Nanobody mutations against a HEPN domain-containing protein

A lone phenylalanine sits among glutamates, serines and aliphatic side chains on a largely helical surface of the target, a HEPN domain-containing protein from Eubacteriales. All structures and binding outcomes here are predictions, with no affinity measurements behind them.

Target sequence: MKDPKLELAEYRLQRAFETMEEAVALIRGNKSRGAINRLYYSVFYATRALLATKGLDYAKHSGVITFFQKEFIKTRLISVESGKTLVKAFKLRSEGDYQDFKEFNEEEVLQLHQECRKFLDEVSIYLSSLS

Starting nanobody: QVQLVESGGGLVQAGGSLRLSCAASGSIFIPNLMGWYRQAPGKQRDFLAVITTGGSTKYADSVKGRFTISRDNAKNTAYLQMNSLKVEDTAVYYCAAFYYTGGYRRYWGQGTQVTVSS

A model of the two together, with the target as the first chain:
Amino acid sequence: MKDPKLELAEYRLQRAFETMEEAVALIRGNKSRGAINRLYYSVFYATRALLATKGLDYAKHSGVITFFQKEFIKTRLISVESGKTLVKAFKLRSEGDYQDFKEFNEEEVLQLHQECRKFLDEVSIYLSSLS
Amino acid sequence: QVQLVESGGGLVQAGGSLRLSCAASGSIFIPNLMGWYRQAPGKQRDFLAVITTGGSTKYADSVKGRFTISRDNAKNTAYLQMNSLKVEDTAVYYCAAFYYTGGYRRYWGQGTQVTVSS
Repeated sequence: MKDPKLELAEYRLQRAFETMEEAVALIRGNKSRGAINRLYYSVFYATRALLATKGLDYAKHSGVITFFQKEFIKTRLISVESGKTLVKAFKLRSEGDYQDFKEFNEEEVLQLHQECRKFLDEVSIYLSSLS
Repeated sequence: QVQLVESGGGLVQAGGSLRLSCAASGSIFIPNLMGWYRQAPGKQRDFLAVITTGGSTKYADSVKGRFTISRDNAKNTAYLQMNSLKVEDTAVYYCAAFYYTGGYRRYWGQGTQVTVSS
């Protein structure tokens, strides 16, 4: 019998990887602002996958980030590096959404892509160990 | 249709080594994760090790330092090098492949028997 919390977590991780593929397409198209947005949402959905394993769900981005730190980073279930990635991605996405003249260079976008890919990898490893 | 074929199992004396292989075929995508699990008779399937396309790994505490997972992405093949084998390592060893692109899918191999004799 499949655990419903794990099923939801796996579905959300699927969405995270699909969103990462959208980010890659935007990177290839030199669409840096859009790519940053998709990179953030990829790790955001992966974070929601982790929270689902504990039956947690929050409407606001701040709640998701706070309880991810509390439930997974403080407890060392997920690396501090991934905790930093989520906060950095949130900050860069906010800058892209709200600063009229914000531009992102290629190196910055590619670095965030690598960090977000590592985040998704770590979440996928964590979920696979619960099966 | 994705298929996983394990090989390399068999009988080995305690202290010995085996290398398991698992080849994935039937998809245009490479698996996001490949992993190894084992199941002794009457017990639940135990996680052993997993590896991502980028080479990140995790091991169960019971096998750290003795088992090493690796993969060849070009061949869609994962390997489990098992050293310092113990009688309690006796089990059926299963390969798993995890795909997240195009919908979440997890596939299991049919298993390969590993028997460690004292």

Residues are numbered sequentially along each chain, not by an antibody scheme. The phenylalanine, target F17, shares a helix with E10, L13, Q14, E18 and E21, which faces the binder's CDR3. A second target stretch, D121 to S131, meets residues from all three CDRs and the framework. Each mutant is built on and compared with the reference, the best binder so far, beginning with the starting nanobody.

1. T101L gives a predicted gain. The threonine in CDR3 has no stable contact with the target, whereas leucine lies against target F17, E18 and E21. The longer hydrophobic side chain probably covers the aromatic ring and the nonpolar stems of the glutamates. Binder Y100 also meets target Q14, while binder F47 and K58 lose their packing with target S129. T101L becomes the reference.

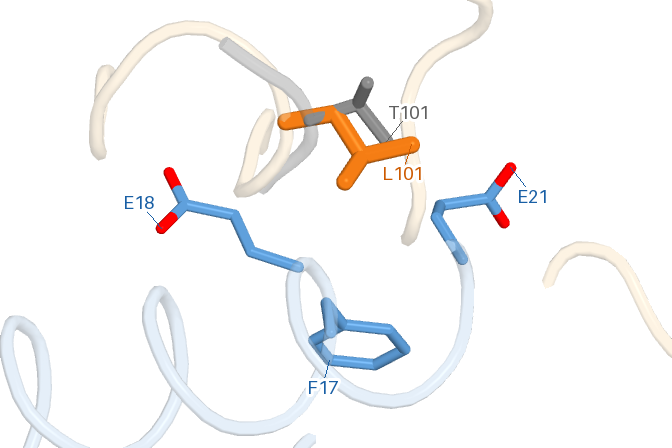
T101L with target F17, E18 and E21, showing the old side chain in gray, the new one in orange and target residues in blue. Throughout, dashed lines are the polar contacts of just the one model drawn; a bond that most other predictions lack is treated as absent in the text.

2. T52P leaves predicted binding about unchanged. In CDR2, threonine hydrogen-bonds to target D121 and rests against D121 and I125, while proline only grazes I125. The binder shifts, giving up some V50 and Y100 contacts and gaining others at target S129 and S131. These changes may offset one another, and the reference stays.

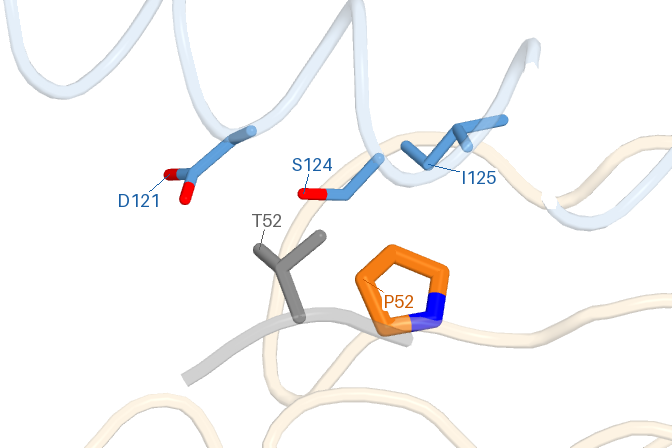
T52P beside target D121, S124 and I125.

3. S56Y+G103S ranks lower. The CDR2 serine hardly reaches the target, but tyrosine spreads over target D121, E122 and I125. In CDR3, position 103 skims target Q14 as either glycine or serine. The contacts do not explain the loss, and neither mutation is kept.

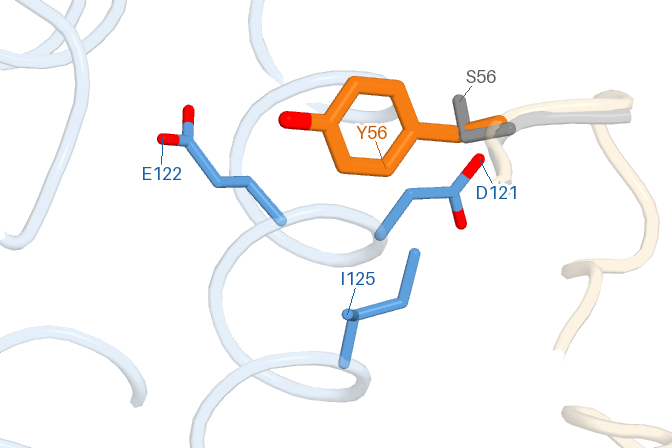
S56Y with target D121, E122 and I125.

4. R106Y is predicted to impair binding. The CDR3 arginine hydrogen-bonds to S131, the last residue of the target chain, and tyrosine finds no lasting contact in its place. A long, flexible hydrogen-bond donor seems better able to reach this spot than a rigid ring. R106 is retained.

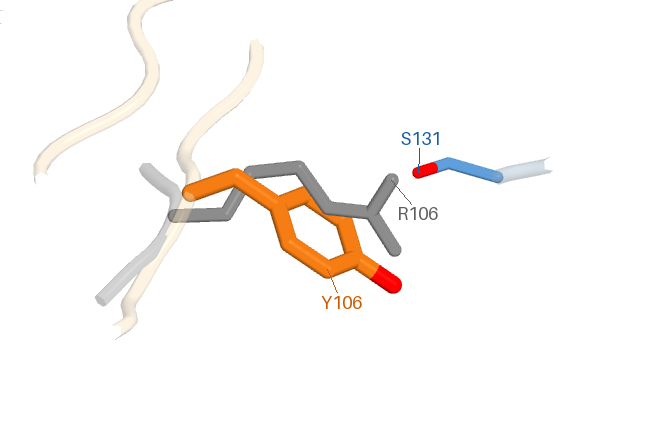
R106Y and target S131.

5. S56T+R106Q underperforms in silico. Threonine adds packing against target I125, and binder Y37 and F47 pick up target S131 and S129, respectively. Glutamine, however, loses the hydrogen bond to target S131 and only brushes target E10. The same bond disappears in mutant 4, making it a plausible cause, though S56T may contribute. Both mutations are dropped.

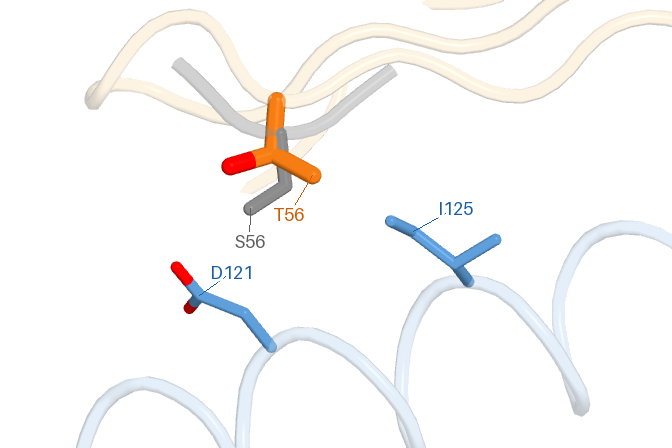
S56T next to target D121 and I125.

6. With T52A+Y104F, predicted binding is improved. Each mutation removes a hydroxyl and its hydrogen bond to a target acid, D121 for binder position 52 and E10 for position 104. Both positions keep their packing, and the backbone of 104 still bonds to target Q14. Binder N32 now touches target F17, and the backbone of binder G54 bonds to target D121, perhaps replacing the threonine's bond. Neither mutation can be credited alone, and both enter the reference.

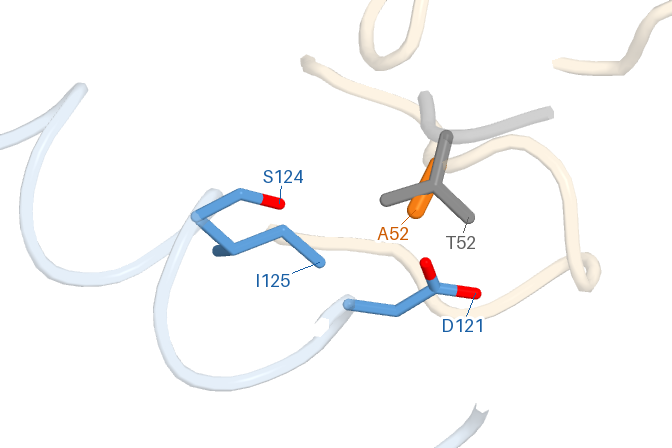
T52A with target D121, S124 and I125.

7. L101R brings a predicted loss. Arginine forms a salt bridge with target E21 but gives up leucine's contacts with target F17 and E18. The bond from binder G54 to target D121 also goes, although contacts return at target S128 and S129. A charge pair here appears to be worth less than nonpolar cover of the phenylalanine, and leucine stays.

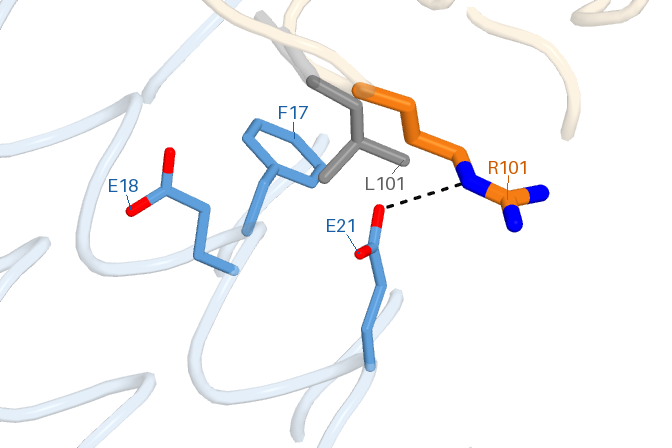
L101R alongside target F17, E18 and E21.

8. Y100V+G103S ranks far lower. In CDR3, tyrosine spans target E10, L13, Q14 and F17. Valine keeps all but E10 and adds a backbone hydrogen bond to Q14, which binder position 103 still only skims. Despite some new contacts, binder N32 leaves target F17, binder F98 leaves target S128, and binder F104 loses its backbone bond. The smaller residue at 100 may unsettle the loop, but so may losing a flexible glycine, a change shared with mutant 3. Neither is adopted.

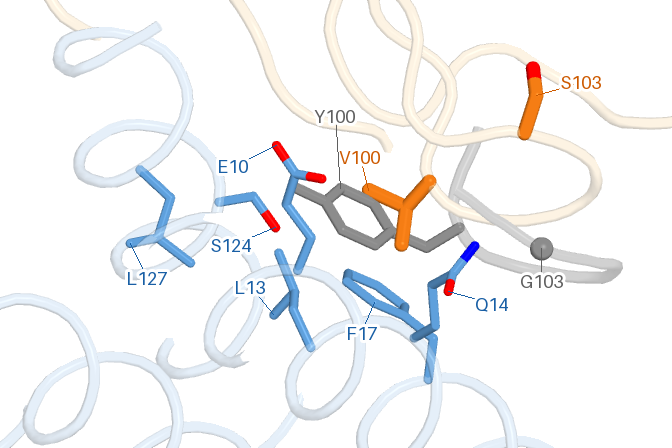
Y100V+G103S with target E10, L13, Q14, F17, S124 and L127.

9. N32V produces a large predicted loss. This CDR1 position touches target F17 as either asparagine or valine, but with valine present, binder L101 loses its hold on target F17, E18 and E21. The effect therefore looks indirect: asparagine may support the CDR3 conformation in a way that branched, nonpolar valine cannot. N32 remains.

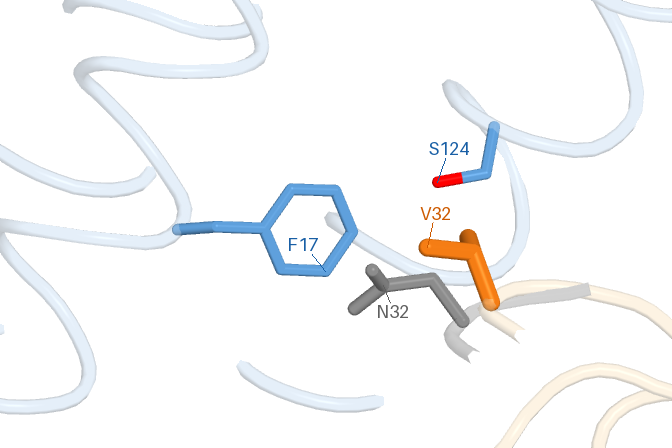
N32V near target F17 and S124.

10. L101T reduces predicted binding. Restoring the starting threonine leaves only glancing contact with target F17 and E21, where leucine sits against both and E18 as well. This mirrors mutant 1 in a newer background and suggests that threonine is too short and polar for the patch. The reference keeps leucine.

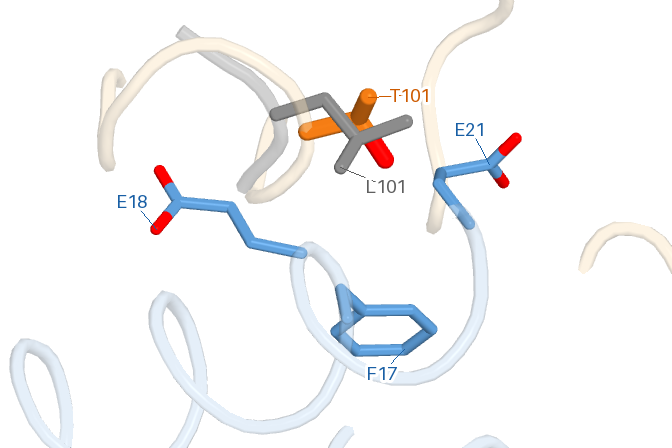
L101T with target F17, E18 and E21.

11. L101I ranks about level with the reference. Isoleucine still covers target F17 and E21. It loses the packing against target E18, but the backbone of binder G102 now hydrogen-bonds to that glutamate. An aliphatic side chain of this size seems to serve with either branching pattern. The mutation is not carried forward.

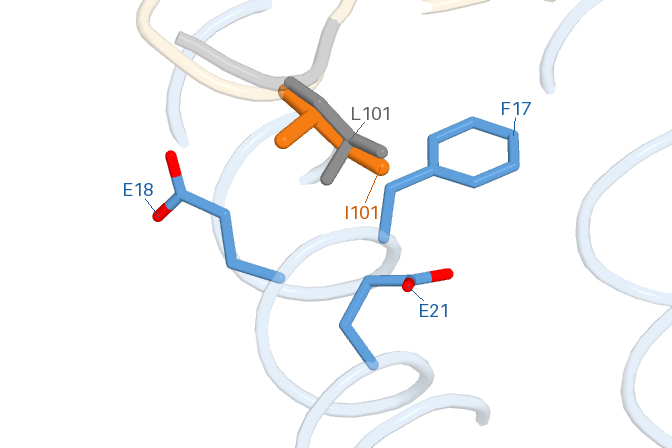
L101I beside target F17, E18 and E21.

12. G54R+F104N is predicted to impair binding. In CDR2, arginine leans on target R117, and glycine's backbone bond to target D121 is lost. In CDR3, asparagine keeps neither the packing against target E10 nor the backbone bond to target Q14. New hydrogen bonds from binder K58 to target S129 and binder Y100 to target E10 apparently fail to compensate. Either mutation could be responsible, and both are discarded.

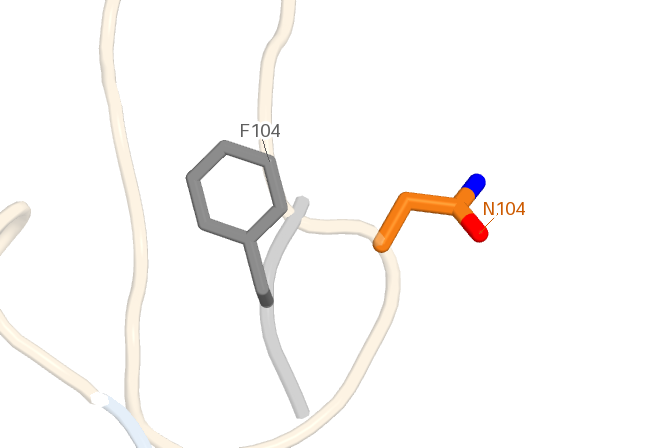
F104N, with the old binder laid onto the new pose and no target residue close enough to be drawn.

13. Y100D+L101P underperforms by a wide margin in silico. Aspartate gives up the tyrosine's broad packing and puts a negative charge near target E10, which probably repels it. The binder changes pose, with proline now against target L13, Q14 and F17 and its backbone bonded to target S124. Leucine's contacts with target E18 and E21 vanish, as does the bond from binder F104 to target Q14. The effects of charge and backbone restriction cannot be separated, and the reference stands.

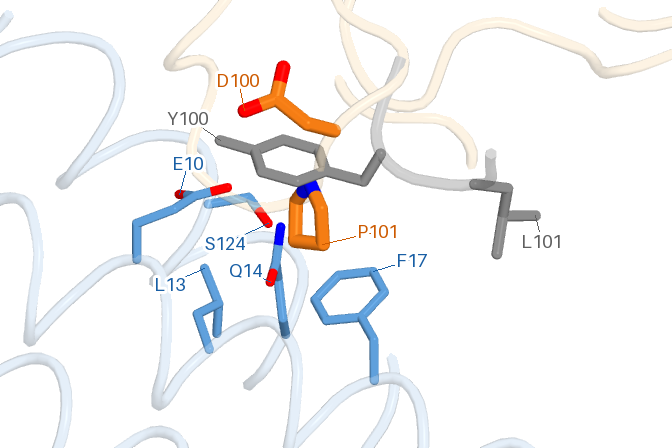
Y100D+L101P with target E10, L13, Q14, F17 and S124, the old binder laid onto the new pose.

14. L101Y ranks lower. Tyrosine reaches target F17 and E21 but not E18. Isoleucine also lacks that packing without a penalty, although it comes with a neighbouring backbone bond to target E18 that this mutant does not gain. The large, flat ring may also fit less well than a compact aliphatic group. Leucine is kept.

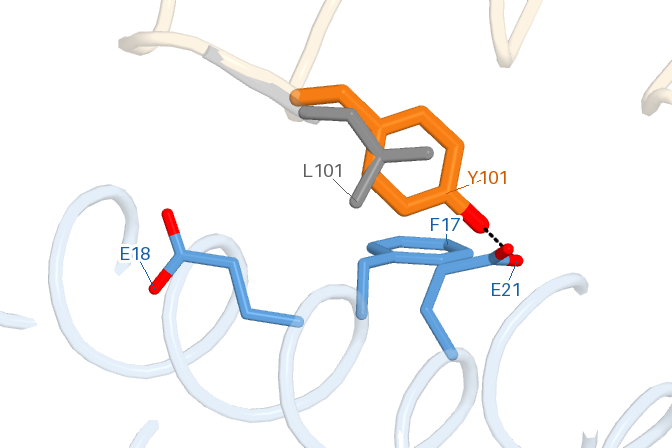
L101Y with target F17, E18 and E21.

15. F98R outperforms the reference in silico. The CDR3 phenylalanine only rests against target S128. Arginine preserves that contact, forms a salt bridge with target E10 and hydrogen-bonds to target S131. Its length and positive charge plausibly let it link the two stretches of the site. Binder Y100 also gains a hydrogen bond to target E10, while binder A52 parts from target I125. F98R joins the reference.

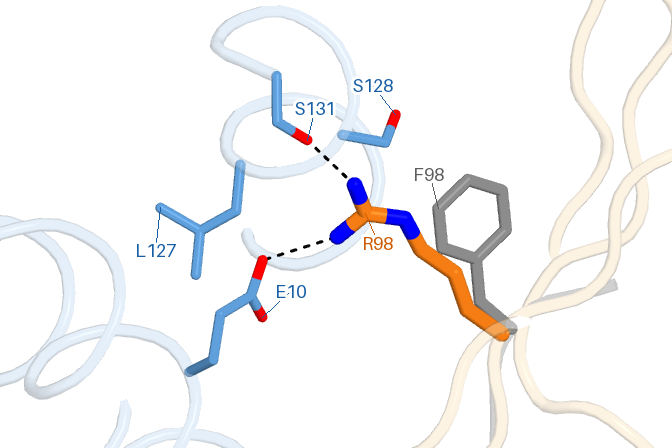
F98R among target E10, L127, S128 and S131.

16. With F104N, predicted binding is essentially unchanged. Phenylalanine's packing against target E10 and backbone bond to target Q14 give way to hydrogen bonds from asparagine to the E10 backbone and Q14, plus packing against Q14. Binder R98 loses target S128 and S131. The even result points toward G54R as the problem in mutant 12, though the background differs and asparagine makes no stable contact there. F104 stays.

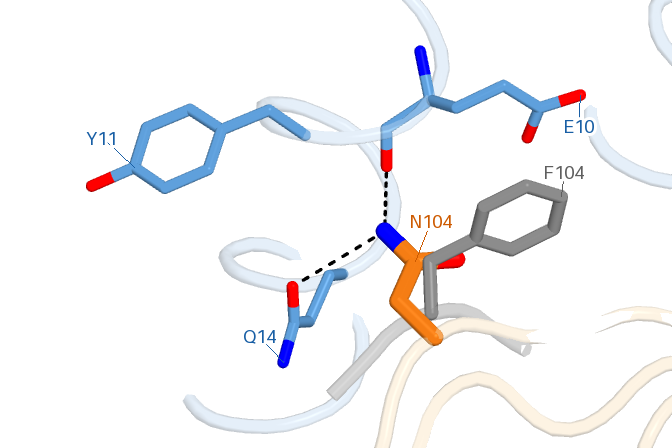
F104N with target E10, Y11 and Q14.

17. K58L+Y100W sharply reduces predicted binding. Leucine in CDR2 touches target I125, as lysine does. Tryptophan covers the same target residues as tyrosine but lacks its hydrogen bond to target E10. Binder R98 loses target S128 and S131 and sits near the like charge of target K2, while binder L33 leaves target I125. The bulkier ring may displace its neighbours, but K58L could share the blame. Neither is kept.

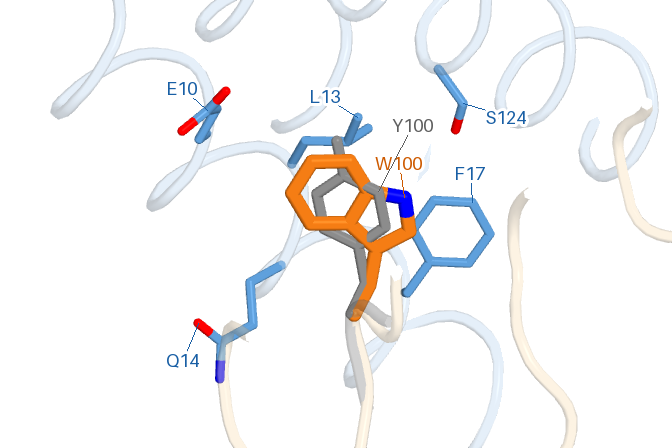
Y100W with target E10, L13, Q14, F17 and S124.

18. A52P gives no clear predicted gain or loss. Alanine contacts target D121, and proline adds target I125, while binder L33 loses target S124. Together with mutant 2, this suggests that the position accepts several small side chains and does not need a hydroxyl. Alanine is retained.

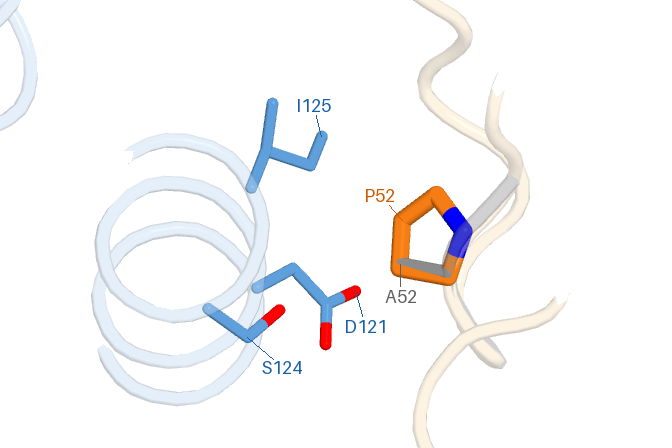
A52P beside target D121, S124 and I125.

The best design overall is mutant 15, which carries T52A+F98R+T101L+Y104F. It ranks far higher than the starting nanobody, and its interface is predicted with confidence.

Final sequence: QVQLVESGGGLVQAGGSLRLSCAASGSIFIPNLMGWYRQAPGKQRDFLAVIATGGSTKYADSVKGRFTISRDNAKNTAYLQMNSLKVEDTAVYYCAARYYLGGFRRYWGQGTQVTVSS

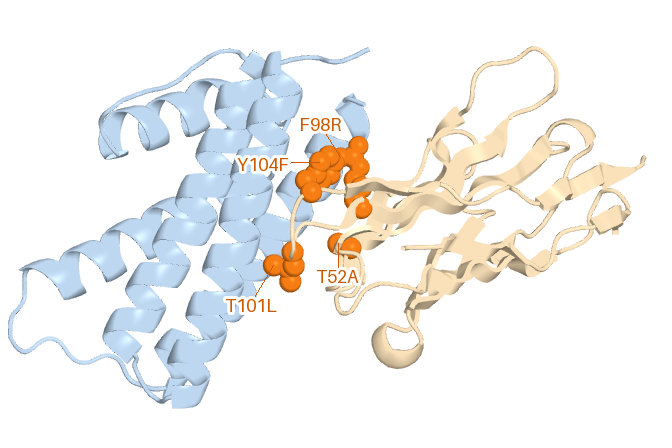
The final complex, with the target in pale blue, the binder in pale orange and the side chains that differ from the start as orange spheres.

Against this target, the predictions favor a binder that covers target F17 with well-fitted side chains and offers target E10 a positive partner. Binder position 101 does best with a medium aliphatic residue, leucine or isoleucine. Tyrosine at binder position 100 lies along the same helix and hydrogen-bonds to target E10. Every mutant that replaces it ranks far lower, though each carries a second mutation. Arginine is favored at binder position 98, where it links target E10 and S131, and at 106, where it also reaches S131. Binder N32 appears to help hold L101 in place.

On the other helix, binder L33, V50 and K58 gather around target I125, while a small residue at binder position 52 and the backbone of G54 meet target D121. Binder position 104 accepts phenylalanine or asparagine when R98 is present.

The predictions disfavor threonine, arginine or tyrosine at binder position 101, valine at 32 and tyrosine at 106. Paired mutations give weaker grounds for avoiding an acid near target E10, substitutions at binder G54 and G103, and extra bulk at binder position 56. Added contact alone does not ensure a predicted gain, so a mutation is best judged also by whether the neighbouring CDR3 residues stay seated.